# Side-chain changes in a nanobody against a Halobacteriales nucleotidyltransferase domain

An aspartate at the end of a helix, just before a histidine and a proline, marked the site examined here. The target was a polymerase beta nucleotidyltransferase domain-containing protein from unclassified Halobacteriales, possibly represented by a single domain.

Target sequence: MPTMIAADADTPVDTEAVRSVLCDHPVEFAVLFGSAARGEFHGESDVDVGVVFESFRTVRAYRTAREELIADLMSATGRNEIDLVDLDDAEPSVARHALSDAVVLLGDTARLSDLRDRYRVDENDSEFRTRLDRALERAGS

Starting nanobody (VHH) sequence: EVQLVESGGGLVQTGDSLRLSCAASGSTSGIRIMAWFRQAPGKQRELVARVFSSGHESYADFAKVRFTISRDTAKQTVYLQMSSLRPEDTAVYYCAVRKPGKWYWGQGTQVTVSS

Computed backbone of the complex, before any changes:
């Protein structure tokens, strides 16, 4: 059951303003995640947004669109730090984190289920166990 | 305030091509999208194509093959090249631009495609 609890001190993230910004950019799908999505937002928290962009023909167009989106999100939220995750191109652990408690801002909620399935880790998957063991060995070095 | 002036509409026959133009003037800084919409009699206004400030273009499904949007950034002008026109394309075509949070609209130009 999602209960939104406004962050204390200042105005919580204005999700309507964020949604309006997202509509100005070539974004097919977007979520709010992190503390704002969990209702734990406070005045110094980053605003965490995950997006799926439309397909670009050039890296330059992609970089420009990303930069413009971040700038507009900073302006709309009044924050100097925006954590923008490209859900089609993130490290799997980063994408999974962004999707775990996500609130959909734009696009079809069926896309959320599809993305979660893409990044799902099966508990019985022997490849998962092998990767975990190797990660723990690297952290111990 | 943004002012939009469309041109290029008219009466044509099935199979013909037309090129629509739209010049934007006034407060043109901050435009994120330049777009073409259309509205046929008895139907709701629908997006045809748009170009973002990044240069990215996107199209409605019916337009992907037959129509091309382009822009001339120096002239603040957006174009719609329409090919293989059909009677179903008969509509008023509206130029539109999006600044953050708001659409600005032209007055529209009539395109009529006869059998």
């Amino acid at each position: 059951m999602p209960t939104m609890i406004a962050a204390d001190a200042d105005t919580p993230v204005d999700t309507e303003a964020v949604r309006s910004v997202l509509c100005d950019h070539p974004v097919e799908f977007a979520v709010l995640f992190g503390s704002a999505a969990r209702g734990e937002f406070h005045g110094e928290s980053d605003v965490d947004v995950g997006v799926v962009f439309e397909s670009f023909r050039t890296v330059r167009a992609y970089r420009t669109a990303r930069e413009e989106l971040i700038a507009d999100l900073m302006s709309a939220t009044g924050r100097n730090e925006i954590d923008l995750v490209d859900l089609d191109d993130a490290e799997p652990s980063v994408a999974r984190h962004a999707l775990s408690d996500a609130v959909v801002l734009l696009g079809d909620t069926a896309r959320l289920s599809d993305l979660r399935d893409r990044y799902r880790v099966d508990e019985n998957d022997s490849e998962f166990r092998t990767r975990l063991d190797r990660a723990l060995e690297r952290a111990g070095s | 305030e943004v002012q939009l002036v469309e041109s290029g509409g008219g009466l044509v026959q099935t199979g013909d091509s037309l090129r629509l133009s739209c010049a934007a003037s006034g407060s043109t800084s901050g435009i994120r999208i330049m777009a073409w919409f259309r509205q046929a009699p008895g139907k709701q206004r629908e997006l045809v194509a748009r170009v973002f400030s990044s240069g990215h273009e996107s199209y409605a499904d019916f337009a992907k093959v037959r129509f091309t949007i382009s822009r001339d950034t120096a002239k603040q002008t957006v174009y719609l090249q329409m090919s293989s026109l059909r009677p179903e394309d008969t509509a008023v075509y509206y130029c539109a631009v999006r600044k953050p949070g708001k659409w600005y609209w032209g007055q529209g130009t009539q395109v009529t495609v006869s059998s």

All structures were predicted, and all outcomes were computed from their interfaces rather than measured. Residues were numbered sequentially along each chain, without an antibody numbering scheme.

In the starting model, binder Arg98 formed a salt bridge with that aspartate, Asp24. Binder Arg32 paired with target Glu68 and Asp72, and binder Arg50 with target Glu54. Each design was made from, and compared with, the best design up to that point, termed the parent.

## 1. p.Ile33Trp

The CDR1 change p.Ile33Trp scored below the parent and was dropped. Tryptophan rested against target Asp24, as isoleucine had. However, binder Arg32 lost its packing against target Asp24 and Glu68, and binder Arg50 its salt bridge to target Glu54. In this background, the larger ring may have unsettled neighbouring contacts.

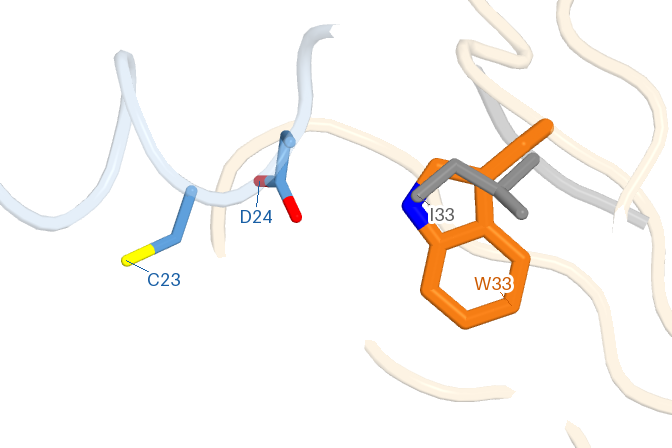
The p.Ile33Trp change, with the old side chain in gray, the new one in orange, and target Cys23 and Asp24 in blue. Here and below, any dashes link polar atoms that lie close in one sampled model; some don't hold up in repeat predictions, and the text doesn't count them.

## 2. p.Phe52Gly/p.Ser53Asn

In CDR2, p.Phe52Gly/p.Ser53Asn was predicted to be very harmful. The parent's Phe52 had lain against target His25 and Pro26, while its Ser53 hydrogen-bonded to target Glu68. The variant could not be placed reliably. Loss of the aromatic surface was a plausible cause, but the two changes were not separated.

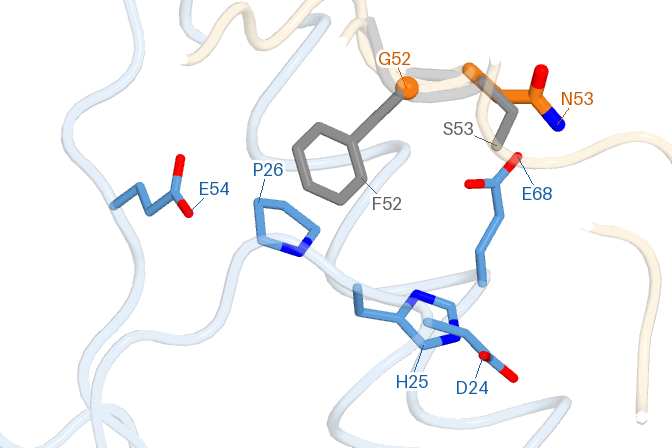
The p.Phe52Gly/p.Ser53Asn variant laid onto the parent's pose, with target Asp24, His25, Pro26, Glu54 and Glu68.

## 3. p.Phe52Ile/p.Gly101Arg

The design carrying p.Phe52Ile/p.Gly101Arg scored below the parent. It adopted a different pose, in which neither new residue touched the target consistently. Previously, binder Phe52 had covered target His25 and Pro26, and binder Gly101 in CDR3 had grazed target Ser20 and Asp24. Branched isoleucine may have substituted poorly for a flat ring, although the arginine could also have contributed.

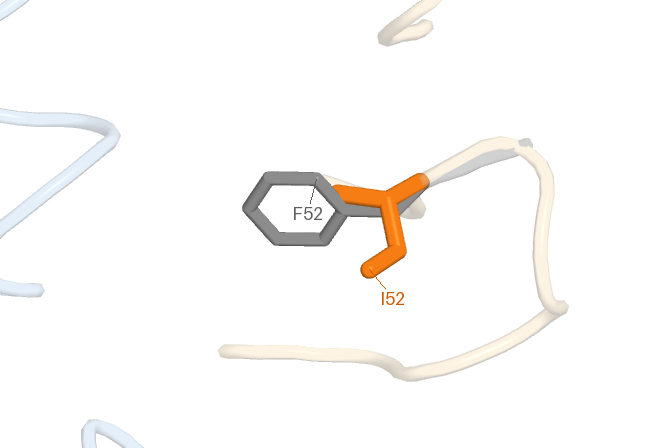
The p.Phe52Ile change, with the parent laid onto the new pose and no target residue near enough to draw.

## 4. p.Pro100Gly

The CDR3 change p.Pro100Gly was predicted to be helpful, and this design became the parent. Glycine, like proline, made only glancing contact with target Asp24, but the backbone of binder Gly101 gained a hydrogen bond to that aspartate. Removing the proline ring probably freed the loop to turn its backbone toward the target.

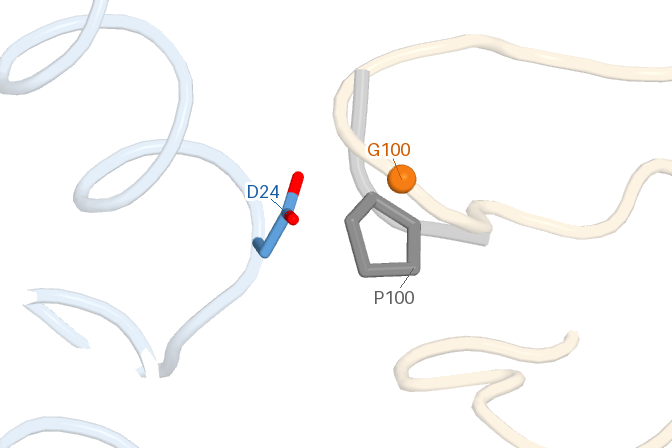
The p.Pro100Gly change beside target Asp24.

## 5. p.Arg98Phe

With p.Arg98Phe in CDR3, the design scored far below the parent. Arginine had both leaned on target Asp24 and formed a salt bridge with it. Phenylalanine offered no charge to match the carboxylate, which may explain why no dependable binding arrangement emerged.

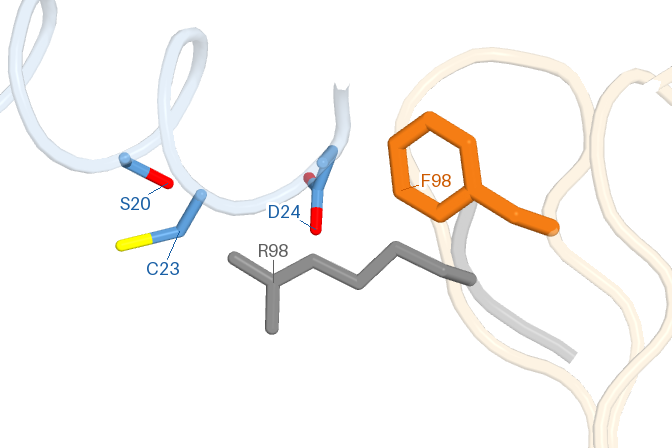
The p.Arg98Phe change with target Ser20, Cys23 and Asp24.

## 6. p.Arg32Tyr/p.Gly101Phe

The combination p.Arg32Tyr/p.Gly101Phe was predicted to be severely harmful. Binder Arg32 had contacted target Asp24 and His25 and formed salt bridges with Glu68 and Asp72, while the binder's Gly101 backbone hydrogen-bonded to target Ser20 and Asp24. The variant's position on the target was uncertain. Lost charge pairing or added bulk could have been responsible.

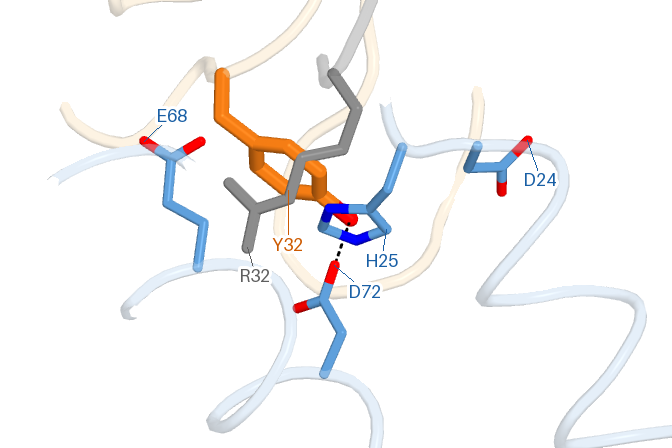
The p.Arg32Tyr change with target Asp24, His25, Glu68 and Asp72.

## 7. p.His56Leu

The CDR2 change p.His56Leu scored far below the parent. Histidine had fitted against target Pro26, Glu54 and Phe56 and hydrogen-bonded to Glu54, whereas leucine retained only the Phe56 contact. Binder Arg32 also lost its hold on target Glu68, and binder Gly101 its bond to target Asp24. In this setting, histidine's polar ring apparently helped to steady the wider interface.

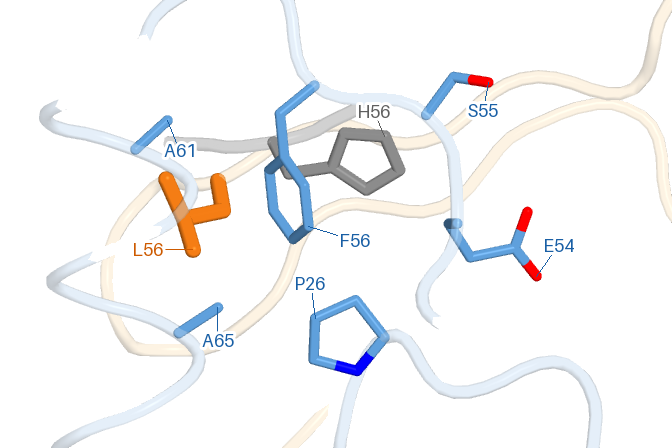
The p.His56Leu change with target Pro26, Glu54, Ser55, Phe56, Ala61 and Ala65.

## 8. p.Arg98Trp

Introducing p.Arg98Trp was predicted to be very harmful. The salt bridge to target Asp24 was no longer possible, and the complex could not be modelled with confidence. That two different aromatic residues fared alike suggested that bulk could not replace arginine's charge and flexible reach.

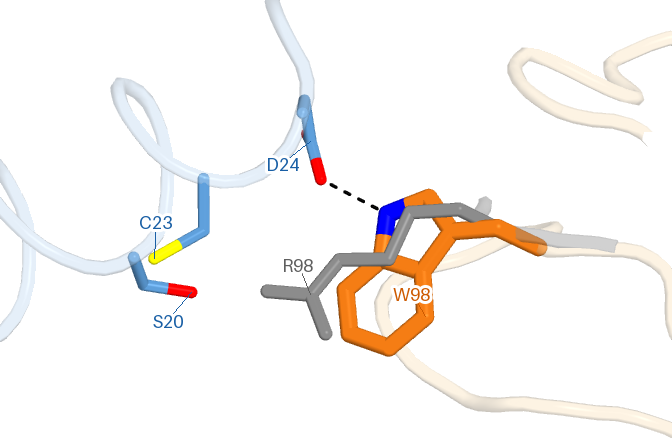
The p.Arg98Trp change with target Ser20, Cys23 and Asp24.

## 9. p.Gly101Arg

On its own, p.Gly101Arg was predicted to be harmless but no improvement, and was not retained. Glycine's backbone hydrogen bonds to target Ser20 and Asp24 gave way to arginine packing against Ser20, while binder Phe52 gained contact with target Asp24. These exchanges may have balanced out. The result pointed to p.Phe52Ile as the likelier liability in design 3, although the parents differed.

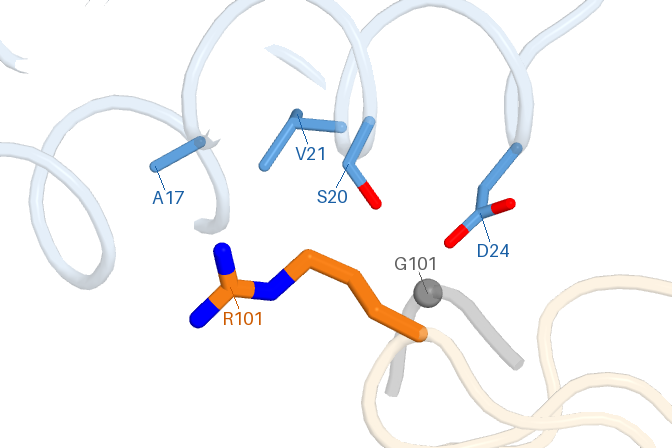
The p.Gly101Arg change with target Ala17, Ser20, Val21 and Asp24.

## 10. p.Ser53Asp/p.Ser58Ile

The CDR2 pair p.Ser53Asp/p.Ser58Ile scored far below the parent. Binder Ser53 had hydrogen-bonded to target Glu68, and binder Ser58 had brushed target Glu54; the variant yielded no trustworthy placement. Aspartate may have repelled the first glutamate, or isoleucine may have been a poor neighbour for the second, but neither was tested alone.

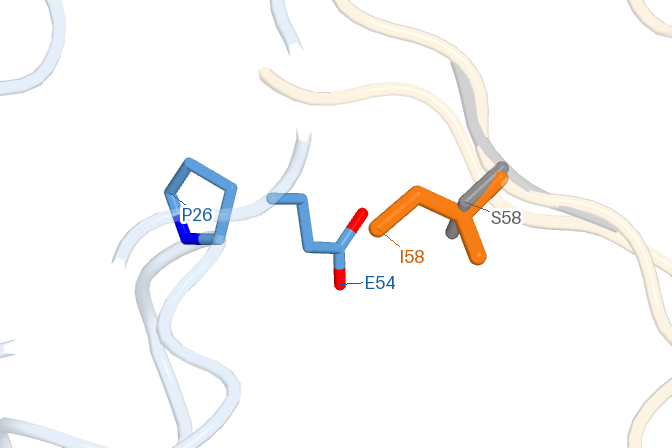
The p.Ser58Ile change, with the variant laid onto the parent's pose beside target Pro26 and Glu54.

## 11. p.Arg32Ser

The change p.Arg32Ser was predicted to be harmful. Serine touched and hydrogen-bonded to target Asp24 but, being short and neutral, could not reproduce the salt bridges to Glu68 and Asp72. Target Asp24 gained contact with binder Phe52, yet lost its packing with binder Arg98 and its bond to binder Gly101. The gains seemingly fell short of the losses.

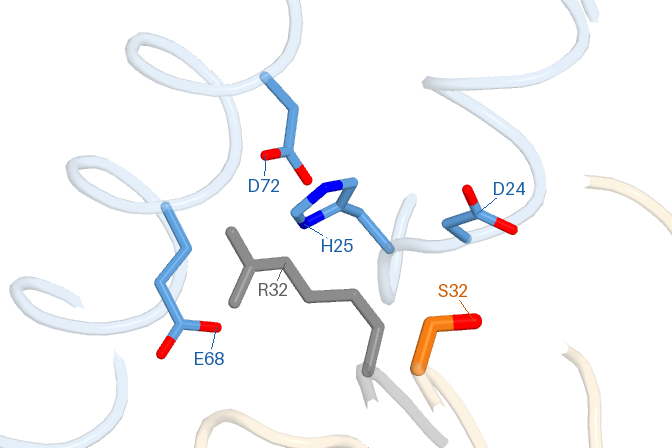
The p.Arg32Ser change with target Asp24, His25, Glu68 and Asp72.

## 12. p.Ile33Trp/p.Trp103Tyr

Together, p.Ile33Trp/p.Trp103Tyr scored above the parent, and both were carried forward. Where isoleucine had rested on target Asp24, tryptophan hydrogen-bonded to the backbone of target Cys23, presumably through its ring NH. Binder Tyr103 lightly touched that cysteine, whereas Trp103 had made no consistent contact.

Binder Arg32 exchanged target Glu68 for a salt bridge with Asp24, and binder Ser53 also released that glutamate. Binder Ser58 settled against target Glu54, and binder Arg98 gained a hydrogen bond to target Ser20. Since p.Ile33Trp had been harmful in design 1, any benefit from it probably depended on the binder's Tyr103, Gly100 or both.

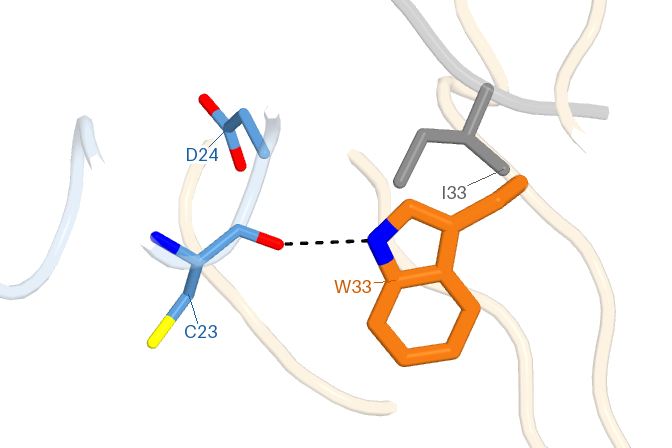
The p.Ile33Trp change with target Cys23 and Asp24.

## 13. p.Gly101Asn

The p.Gly101Asn design scored about level with the parent and was set aside. In a shifted pose, asparagine skimmed target Asp72 instead of Ser20 and Asp24. Binder Arg50 gained contacts with the target's Cys23 backbone and Asp24, which binder Trp33 and Arg32 respectively gave up, and binder Ser54 met target Ala61. One set of contacts appeared to replace another.

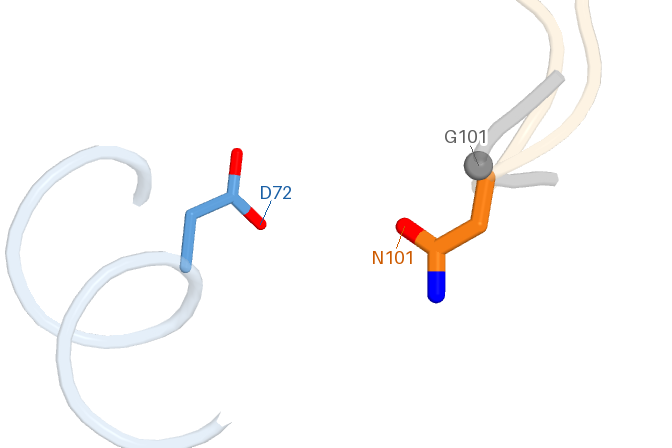
The p.Gly101Asn change near target Asp72, with the parent laid onto the new pose.

## 14. p.Arg50Leu

The CDR2 change p.Arg50Leu was predicted to be highly harmful. Arginine had formed a salt bridge with target Glu54 and a hydrogen bond to the backbone of target His25. A leucine side chain could supply neither, a likely reason why the modelling found no convincing pose.

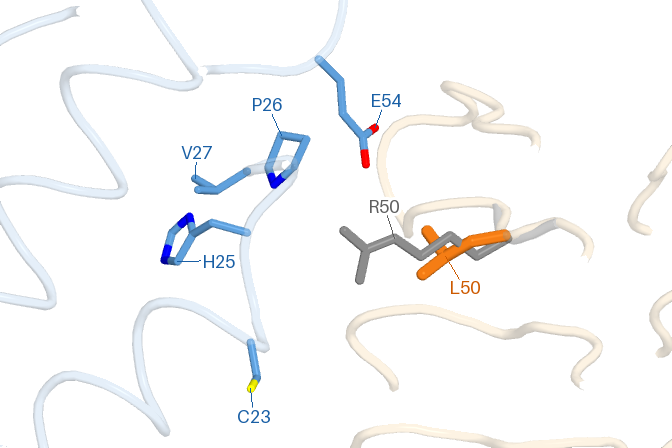
The p.Arg50Leu variant laid onto the parent's pose, with target Cys23, His25, Pro26, Val27 and Glu54.

## 15. p.His56Leu

Repeated in the current parent, p.His56Leu scored above it and was kept. The pose shifted, and leucine traded histidine's contacts with target Pro26 and Glu54 for a nonpolar patch comprising target Phe56, Ala61 and Ala65. Binder Arg32 lost its salt bridges to target Asp24 and Asp72 but hydrogen-bonded to the Asp24 backbone. Binder Trp33 and Leu47 came against target Asp24 and Glu54, respectively.

In design 7, leucine had reached only target Phe56. The parents differed solely by p.Ile33Trp/p.Trp103Tyr, so that pair probably allowed a pose in which leucine found fuller hydrophobic packing.

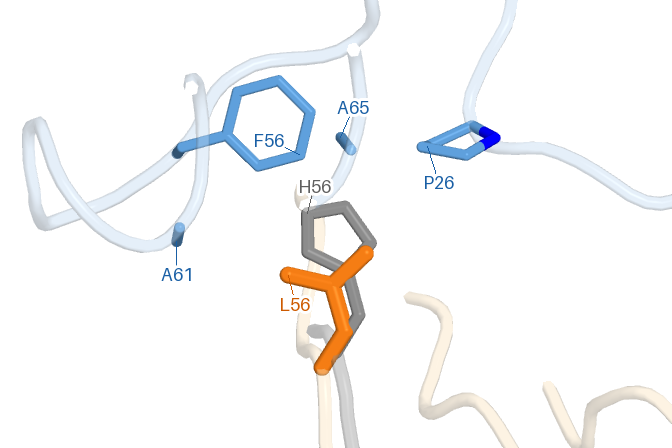
The p.His56Leu change with target Phe56, Ala61 and Ala65, the parent being laid onto the new pose.

## The resulting design and the target's preferences

Design 15 was the best overall. It carried p.Ile33Trp/p.His56Leu/p.Pro100Gly/p.Trp103Tyr and scored far above the starting nanobody, with a confidently predicted interface.

Final sequence: EVQLVESGGGLVQTGDSLRLSCAASGSTSGIRWMAWFRQAPGKQRELVARVFSSGLESYADFAKVRFTISRDTAKQTVYLQMSSLRPEDTAVYYCAVRKGGKYYWGQGTQVTVSS

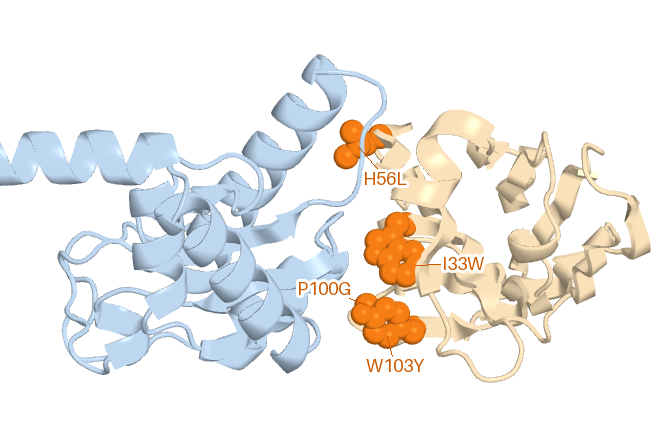
The whole final complex, with the target in pale blue, the binder in pale orange and side chains differing from the start as orange spheres.

The predictions favored binder arginines at positions 98 and 50, opposite target Asp24 and Glu54, and probably an aromatic ring at 52 over target His25 and Pro26. Arginine was also preferred to serine at binder position 32, although its partners varied. Glycine suited position 100, while 101 tolerated arginine or asparagine. Position 56 favored histidine until Trp33 and Tyr103 were present, and leucine thereafter. In the final pose, binder Tyr59 and framework residues Asp61, Lys64, Phe67 and Thr68 also engaged the target's Ser55–Arg57 loop, though none was varied.

The predictions argued against replacing the charge-paired arginines with hydrophobic residues and, less certainly, against removing the Phe52 ring or placing an acid near target Glu68. Overall, they favored positive side chains facing this target's carboxylates, with nonpolar packing alongside.